# A nanobody against a Leptospira permease

The surface this nanobody covers is a set of polar and charged strands, bordered by loops that carry glycines, serines and isoleucines. It belongs to a Leptospira permease, and the sequence shown may be just one domain of that protein.

Target: MAVANSKTKKVKTQGWNLKNQKGNWKPMDLVWEESSGAVAPEFRYGKQYHLVAGQNKILLTRKVFRANNQILNETKEVSSKLYESWMQKLFQTGITTLTFESPPTEIITGVSYNYVSFQLGSAKSRFYYRLEERKEPSWKQKNTIIHIIERMKP

Starting nanobody: QVQLQESGGGSVQAGGSLTLSCAASGYTDSIYRMGWFRQAPGKENEGVAAIRVKDGSTTYADSVKGRFTISRDNAKDTVYLRMNSLKPEDTAIYYCASSEFRGFGPFFFQYWGQGTQVTVSS

Modelled complex:
């Protein structure tokens, strides 16, 4: 009696796996916030991109503020295919290998710090930056992460 | 879309107390954090205290810890700054500000009041 190929994998259990053993999305939270800093009012901007996955939904919130005007404020559901594509790109950057930095010591000072914060299950990373740091050669990895996030659209 | 109105400023002798109020109106459901900033003559704008709307957690500048208390009236969308043991160096224009963003620092706050003067004389 011969035994055919015995299995088809239906559930992913590796660290890359975006779903739990029941097929629901693992809790995922990704936040990017960036502001122009101390520039003339007509050039000021503030941006928040917030991607949240859990259970059976993936939501992308995008808020954009320019020259004191709200340009964009929406929350939309994102398809599984698009979410998986973004997460593949983020994992390829090594986002999970970054440290989870503490907030700046004087978080309500006259200085603003931009940041990316990421969590997928127990894996987490976070980094703070000022805009000029994106130009430094040592920032290639982090700048690629920011670039992926800022291009997200539902 | 959010309007902020401060009140409660004035003159006081060193060691005295004042309480500032800031009432928010408009799209107040969008507010994530409210805070107080101040600008003294010849100095840059600095953060004083902030409160997160969701859970009431607070943050203070080191220069005011133990002397100032920020609090919020959930029913009225109003934030207070109780200032005790005032010093001449607390003299400044105090601004209420609100933010939809989670980021740190004044450039993440979108809406600002007009400011209220606090003067502390020796």
């Amino acid at each position: 009696m011969a035994v055919a190929n015995s299995k088809t994998k239906k559930v992913k259990t590796q660290g890359w796996n975006l779903k739990n053993q029941k097929g629901n999305w693992k809790p995922m939270d990704l936040v990017w916030e960036e502001s122009s800093g101390a520039v003339a009012p007509e050039f000021r901007y503030g941006k928040q991109y917030h991607l949240v996955a859990g259970q059976n939904k993936i939501l992308l919130t995008r808020k954009v503020f320019r020259a004191n005007n709200q340009i964009l404020n929406e929350t939309k559901e994102v398809s599984s295919k698009l979410y998986e594509s973004w997460m593949q790109k983020l994992f390829q950057t090594g986002i999970t290998t970054l440290t989870f930095e503490s907030p700046p010591t004087e978080i309500i000072t006259g200085v603003s710090y931009n940041y990316v914060s990421f969590q997928l299950g127990s894996a987490k990373s976070r980094f703070y930056y000022r805009l000029e740091e994106r130009k430094e050669p040592s920032w290639k990895q982090k700048n690629t992460i920011i670039h992926i996030i800022e291009r997200m659209k539902p | 879309q959010v309007q902020l109105q401060e009140s409660g400023g004035g003159s006081v002798q060193a060691g005295g107390s004042l309480t500032l109020s800031c009432a928010a109106s408009g799209y107040t459901d969008s507010i994530y954090r409210m805070g107080w900033f101040r600008q003294a003559p010849g100095k840059e704008n600095e953060g004083v205290a902030a409160i997160r709307v969701k859970d009431g957690s607070t943050t203070y500048a080191d220069s005011v810890k133990g002397r100032f208390t920020i609090s919020r009236d959930n029913a009225k969308d109003t934030v207070y700054l109780r200032m005790n043991s005032l010093k001449p160096e607390d003299t400044a224009i105090y601004y209420c500000a609100s933010s939809e963003f989670r980021g740190f620092g004044p450039f993440f706050f979108q809406y600002w009041g007009q400011g209220t003067q606090v003067t502390v004389s020796s």

Residues are numbered sequentially along each chain, without an antibody numbering scheme. Every structure and outcome here is computed, and nothing is measured in the laboratory.

The binder's CDR3 loop makes most of the starting contacts, while its CDR2 residue T59 rests on target I107 and I108. Each round makes one substitution in the template, the best design so far, which is replaced only when a variant beats it.

## CDR3 along the target's loops and strands

Problem: Would the P106Q variant outcompete the template for the target?

Solution: No, it is predicted to lose by a wide margin. Binder P106 lies against target G110, and with glutamine there the complex has no reliable modelled arrangement. Proline restricts the backbone, so it may hold CDR3 in a shape that a flexible, polar residue cannot maintain.

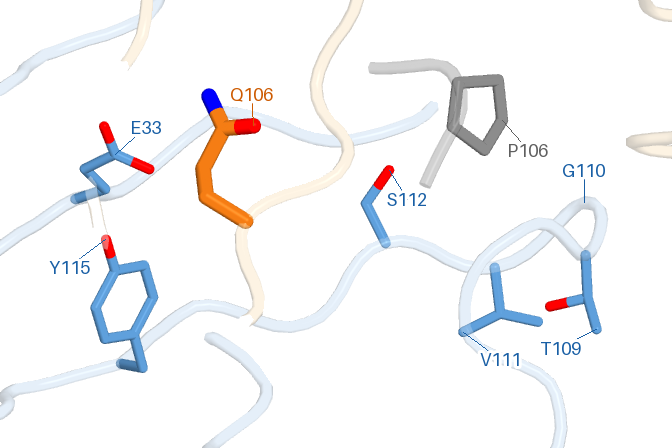
P106Q, laid onto the earlier pose near target G110 and S112, with the old side chain gray, the new one orange and target residues blue. Each close-up shows one of several predicted models, with close polar atoms joined by dashes; only those that persist from model to model count as bonds in the text.

Problem: Is this binder improved by F107E?

Solution: It appears not; predicted binding worsens. Binder F107 covers target G37, A38 and S112, and its backbone hydrogen-bonds to S112. The glutamate variant cannot be placed with confidence. A charge may be costly against these small, uncharged residues.

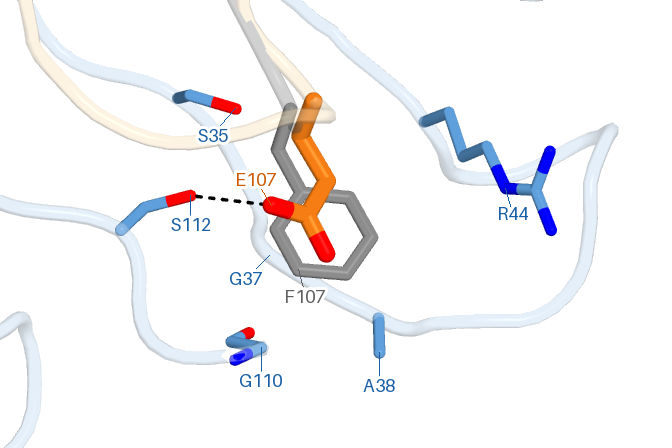
F107E beside target G37, A38 and S112.

Problem: Assuming the F108L variant were built, would it beat the template at binding the target?

Solution: Probably not; it is expected to fall far short. Binder F108 bridges two stretches of the target, E33 to S35 and S112 to Y113. Leucine keeps the hydrophobic character but yields no dependable pose, suggesting that the broad, flat ring is needed to span them.

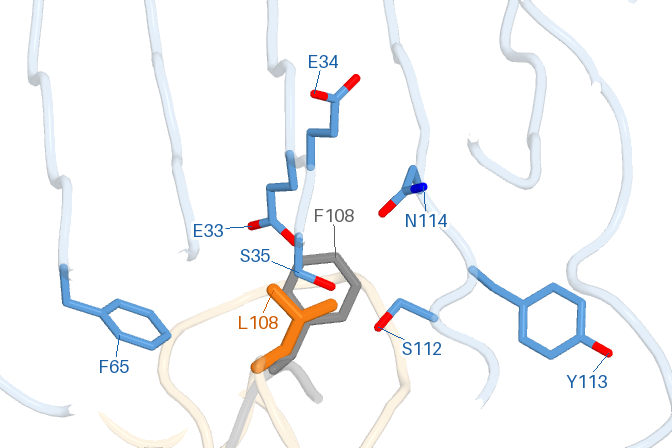
F108L among target E33, E34, S35, S112 and Y113.

Problem: Would a G105F variant compete better for the target than the template does?

Solution: No, it is modelled as much weaker. Binder G105 only grazes target I107, T109, V111 and S112, and the variant's position on the target is uncertain. The ring may lack room, or the loop may need a backbone turn that glycine makes easily.

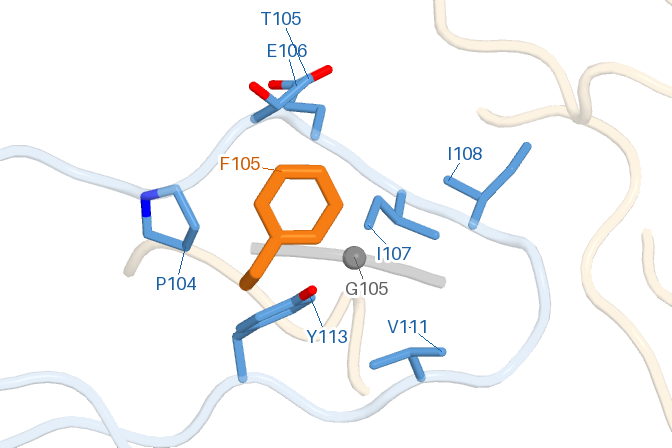
G105F near target I107, I108, V111 and Y113.

## The strand face around E33 and the loops beside it

Problem: Does R102S improve the binder?

Solution: It appears not; predicted binding drops sharply. Binder R102 hydrogen-bonds to target E33 through its backbone, which serine could also do, yet no convincing pose emerges. That hints at a role for the long side chain, perhaps in covering the neighbouring strand surface.

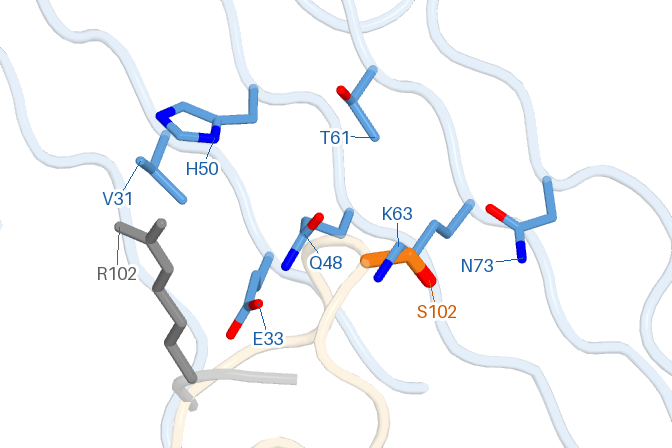
R102S, laid onto the earlier pose near target V31, E33 and H50.

Problem: If the F107A variant were made, would it bind better than the template?

Solution: Probably not; they are predicted to be even. Alanine keeps the contact with target G37 and the backbone hydrogen bond to S112. It gives up packing on A38 and S112, and binder T59 loses touch with target I108. The phenylalanine ring therefore seems to bring little net benefit, though the template retains it after this tie.

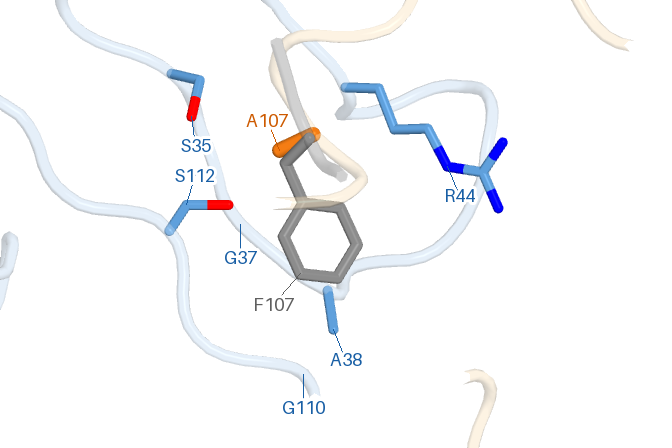
F107A beside target G37, A38 and S112.

Problem: Would the F101W variant outcompete the template?

Solution: No, the prediction is that it loses. Binder F101 sits among target E33, G46, Q48 and F65, where glycine's missing side chain plausibly leaves a hollow for the ring. Tryptophan has no well-defined placement and may be too large for that space.

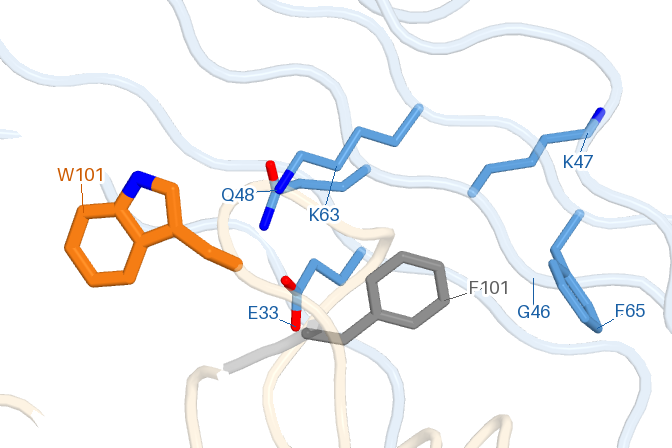
F101W, laid onto the earlier pose among target E33, G46, Q48 and F65.

Problem: Is the binder improved by P106T?

Solution: It appears not; computed binding weakens. Proline's contact with target G110 gives way to an unresolved pose. Threonine costs less than glutamine does, but neither has the ring that constrains the backbone, which again points to loop shape.

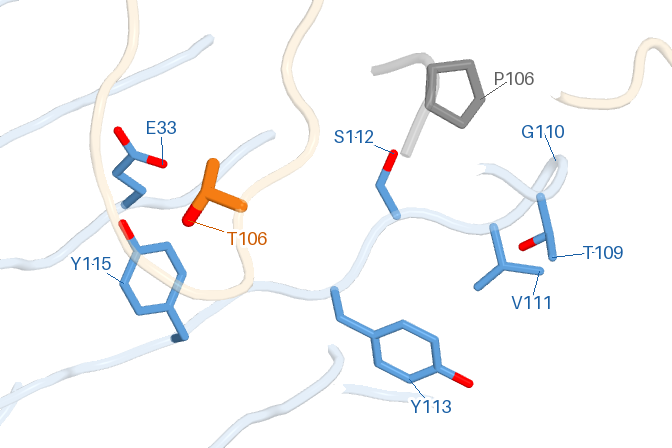
P106T, laid onto the earlier pose near target T109, G110 and V111.

Problem: Assuming the R102T variant were built, would it beat the template?

Solution: Probably not; it is predicted to fall short. The template's backbone hydrogen bond to target E33 cannot be confirmed, because the variant does not settle clearly on the target. Threonine does less harm than serine, but both may be too short and polar to replace arginine's reach.

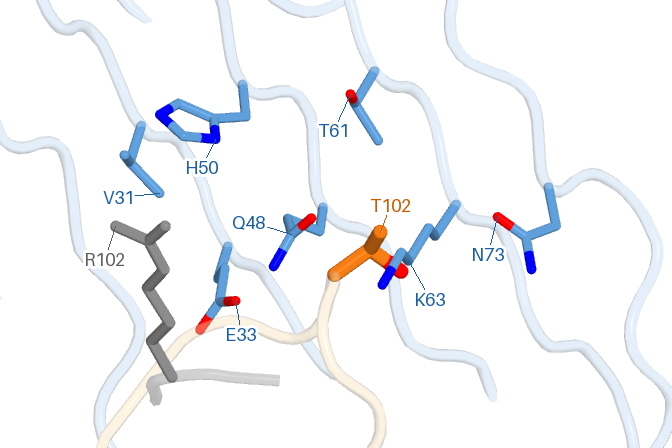
R102T, laid onto the earlier pose near target V31, E33 and H50.

## The CDR3 backbone beside S112 and Y113

Problem: Would the G105N variant outcompete the template for the target?

Solution: No, it is expected to lose. Where glycine makes only glancing contact, asparagine hydrogen-bonds to the backbone of target Y113. However, the pose shifts: binder F104 loses its own backbone bond with Y113, and binder F107 loses both its bond and its packing with target S112. The new bond apparently does not repay the disruption.

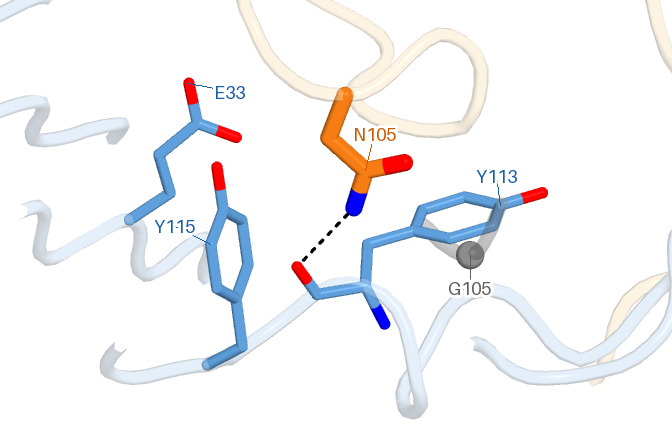
G105N near target E33, Y113 and Y115, with the old binder laid onto the new pose.

Problem: Is this binder improved by F107G?

Solution: It appears so; predicted binding strengthens. The ring's packing on target G37, A38 and S112 disappears, but the backbone keeps its hydrogen bond to S112 and adds one to target S35. Since alanine only ties, the gain may come from glycine's particular freedom to bring the backbone close. F107G enters the template.

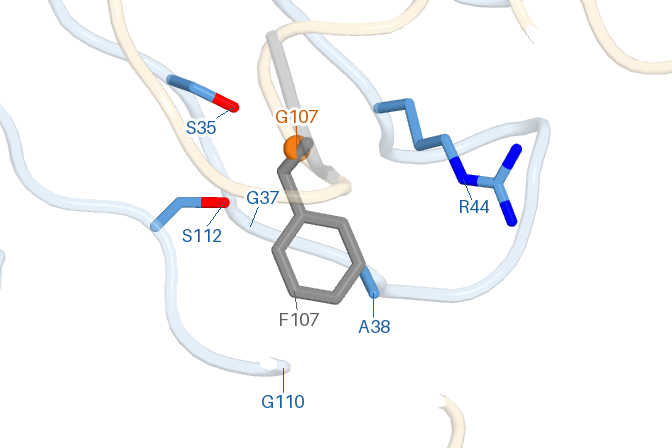
F107G beside target S35, G37, A38 and S112.

## CDR3 side chains across the strands and their edge

Problem: If F101I were built into the new template, would the variant bind better?

Solution: Probably not; it is predicted to fall far behind. Binder F101 now touches target K47 as well as E33, G46, Q48 and F65. Isoleucine leaves the binding arrangement in doubt, perhaps because its branched shape cannot lie across the strands as a ring does.

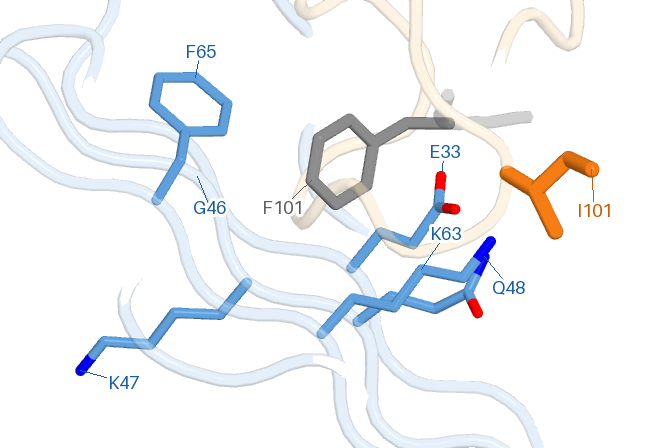
F101I, laid onto the earlier pose among target G46, K47, Q48 and F65.

Problem: Would the G107H variant outcompete the template?

Solution: No, it is modelled as the weaker binder. Histidine restores packing on target G37, A38 and S112, and hydrogen-bonds to S112 and the backbone of A38. Glycine's backbone bonds to S35 and S112 are no longer seen. Close backbone approach seems to be worth more here than added side-chain contact.

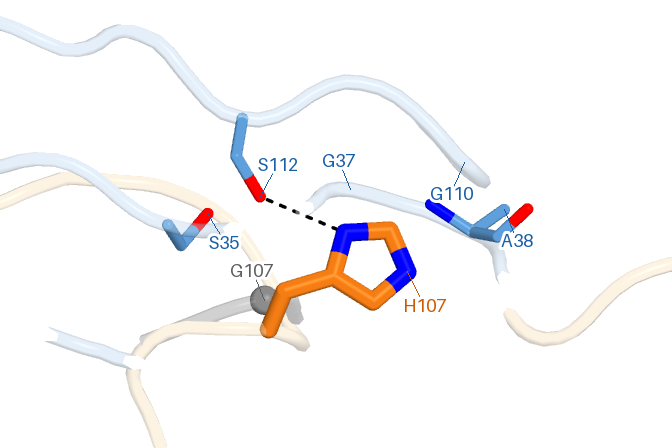
G107H beside target S35, G37, A38 and S112.

Problem: Does R102F improve the binder?

Solution: It appears so; computed binding improves. In this template, binder R102 lies against target E33 and bonds to it through the backbone. Phenylalanine preserves both interactions and extends the packing to target V31 and H50. Together with the serine and threonine results, this suggests that the position rewards surface coverage and needs no positive charge, despite the nearby glutamate. R102F joins F107G in the template.

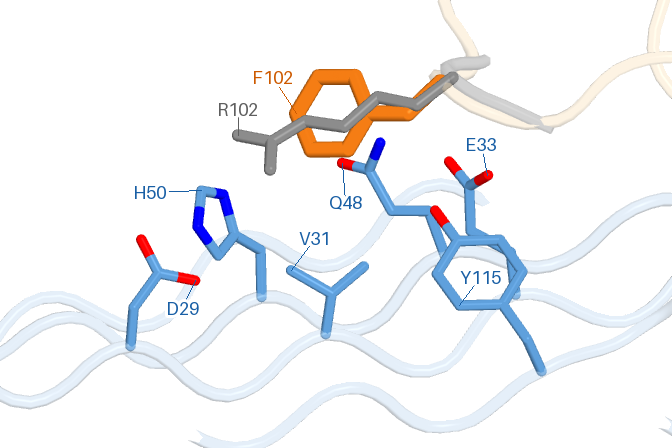
R102F near target V31, E33 and H50.

Problem: Assuming the F101L variant were built, would it beat the template?

Solution: Probably not; it is expected to be far weaker. Leucine still reaches target G46 and F65 but loses E33, K47 and Q48, and binder G107 loses its backbone bond to target S112. Underfilling this site appears to unsettle other parts of the loop.

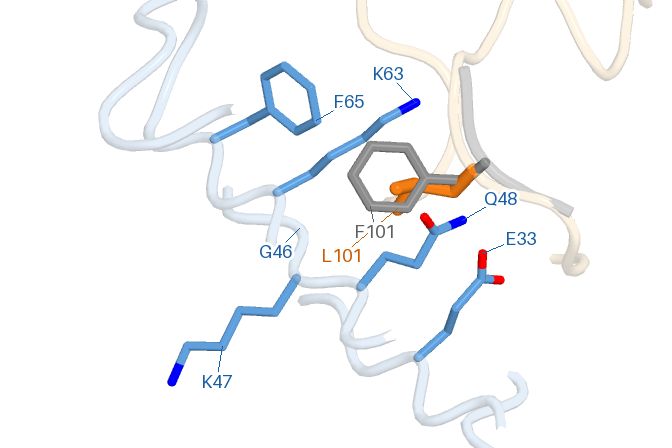
F101L among target E33, G46, K47, Q48 and F65.

Problem: Would the F109Y variant outcompete the template for the target?

Solution: Plausibly not; they look evenly matched in the prediction. Binder F109 has no consistent target contact, while tyrosine gains a hydrogen bond to target R44 through its backbone rather than its added hydroxyl. The contacts do not explain why this brings no gain. The template keeps F109.

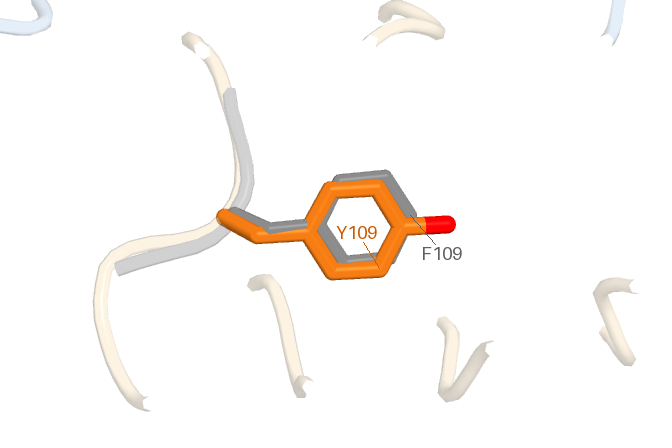
F109Y, with no target residue close enough to be drawn.

## The interface as a whole

The best design carries F107G and R102F. It is predicted to bind far better than the starting nanobody, with moderate confidence in the modelled interface.

Final nanobody: QVQLQESGGGSVQAGGSLTLSCAASGYTDSIYRMGWFRQAPGKENEGVAAIRVKDGSTTYADSVKGRFTISRDNAKDTVYLRMNSLKPEDTAIYYCASSEFFGFGPGFFQYWGQGTQVTVSS

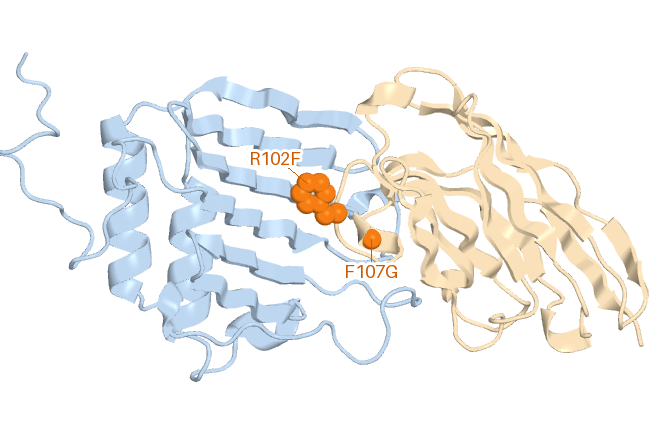
The final complex, with the target pale blue, the binder pale orange and the changed positions, R102F and F107G, as orange spheres.

The predictions favor a CDR3 that lays aromatic rings across the target's strands. Binder F101 covers target E33, G46, K47, Q48 and F65, and does better than both aliphatic residues and the larger tryptophan. Binder F102 covers target V31, E33 and H50, where short polar side chains fare poorly. Binder F108 spans target E33 to S35, S112 and Y113, and leucine is a poor stand-in.

Between these rings, the predictions favor residues that shape the backbone: glycine at binder 105, proline at 106 and glycine at 107. Hydrogen bonds from the binder's backbone at 102 and 103 to target E33, and at 107 to target S112, help position the loop. Around this core, binder E100 forms a salt bridge with target K63, Q110 rests on target F65, and binder F37, T59 and F104 meet the target's I107–I108 patch, although no round tests these positions.

The changes to avoid, by these predictions, are replacing the rings at binder 101 and 108, adding a side chain at 105, removing the proline at 106, and putting charge or bulk at 107. An extra hydrogen bond is unlikely to help if it displaces those that already seat the loop.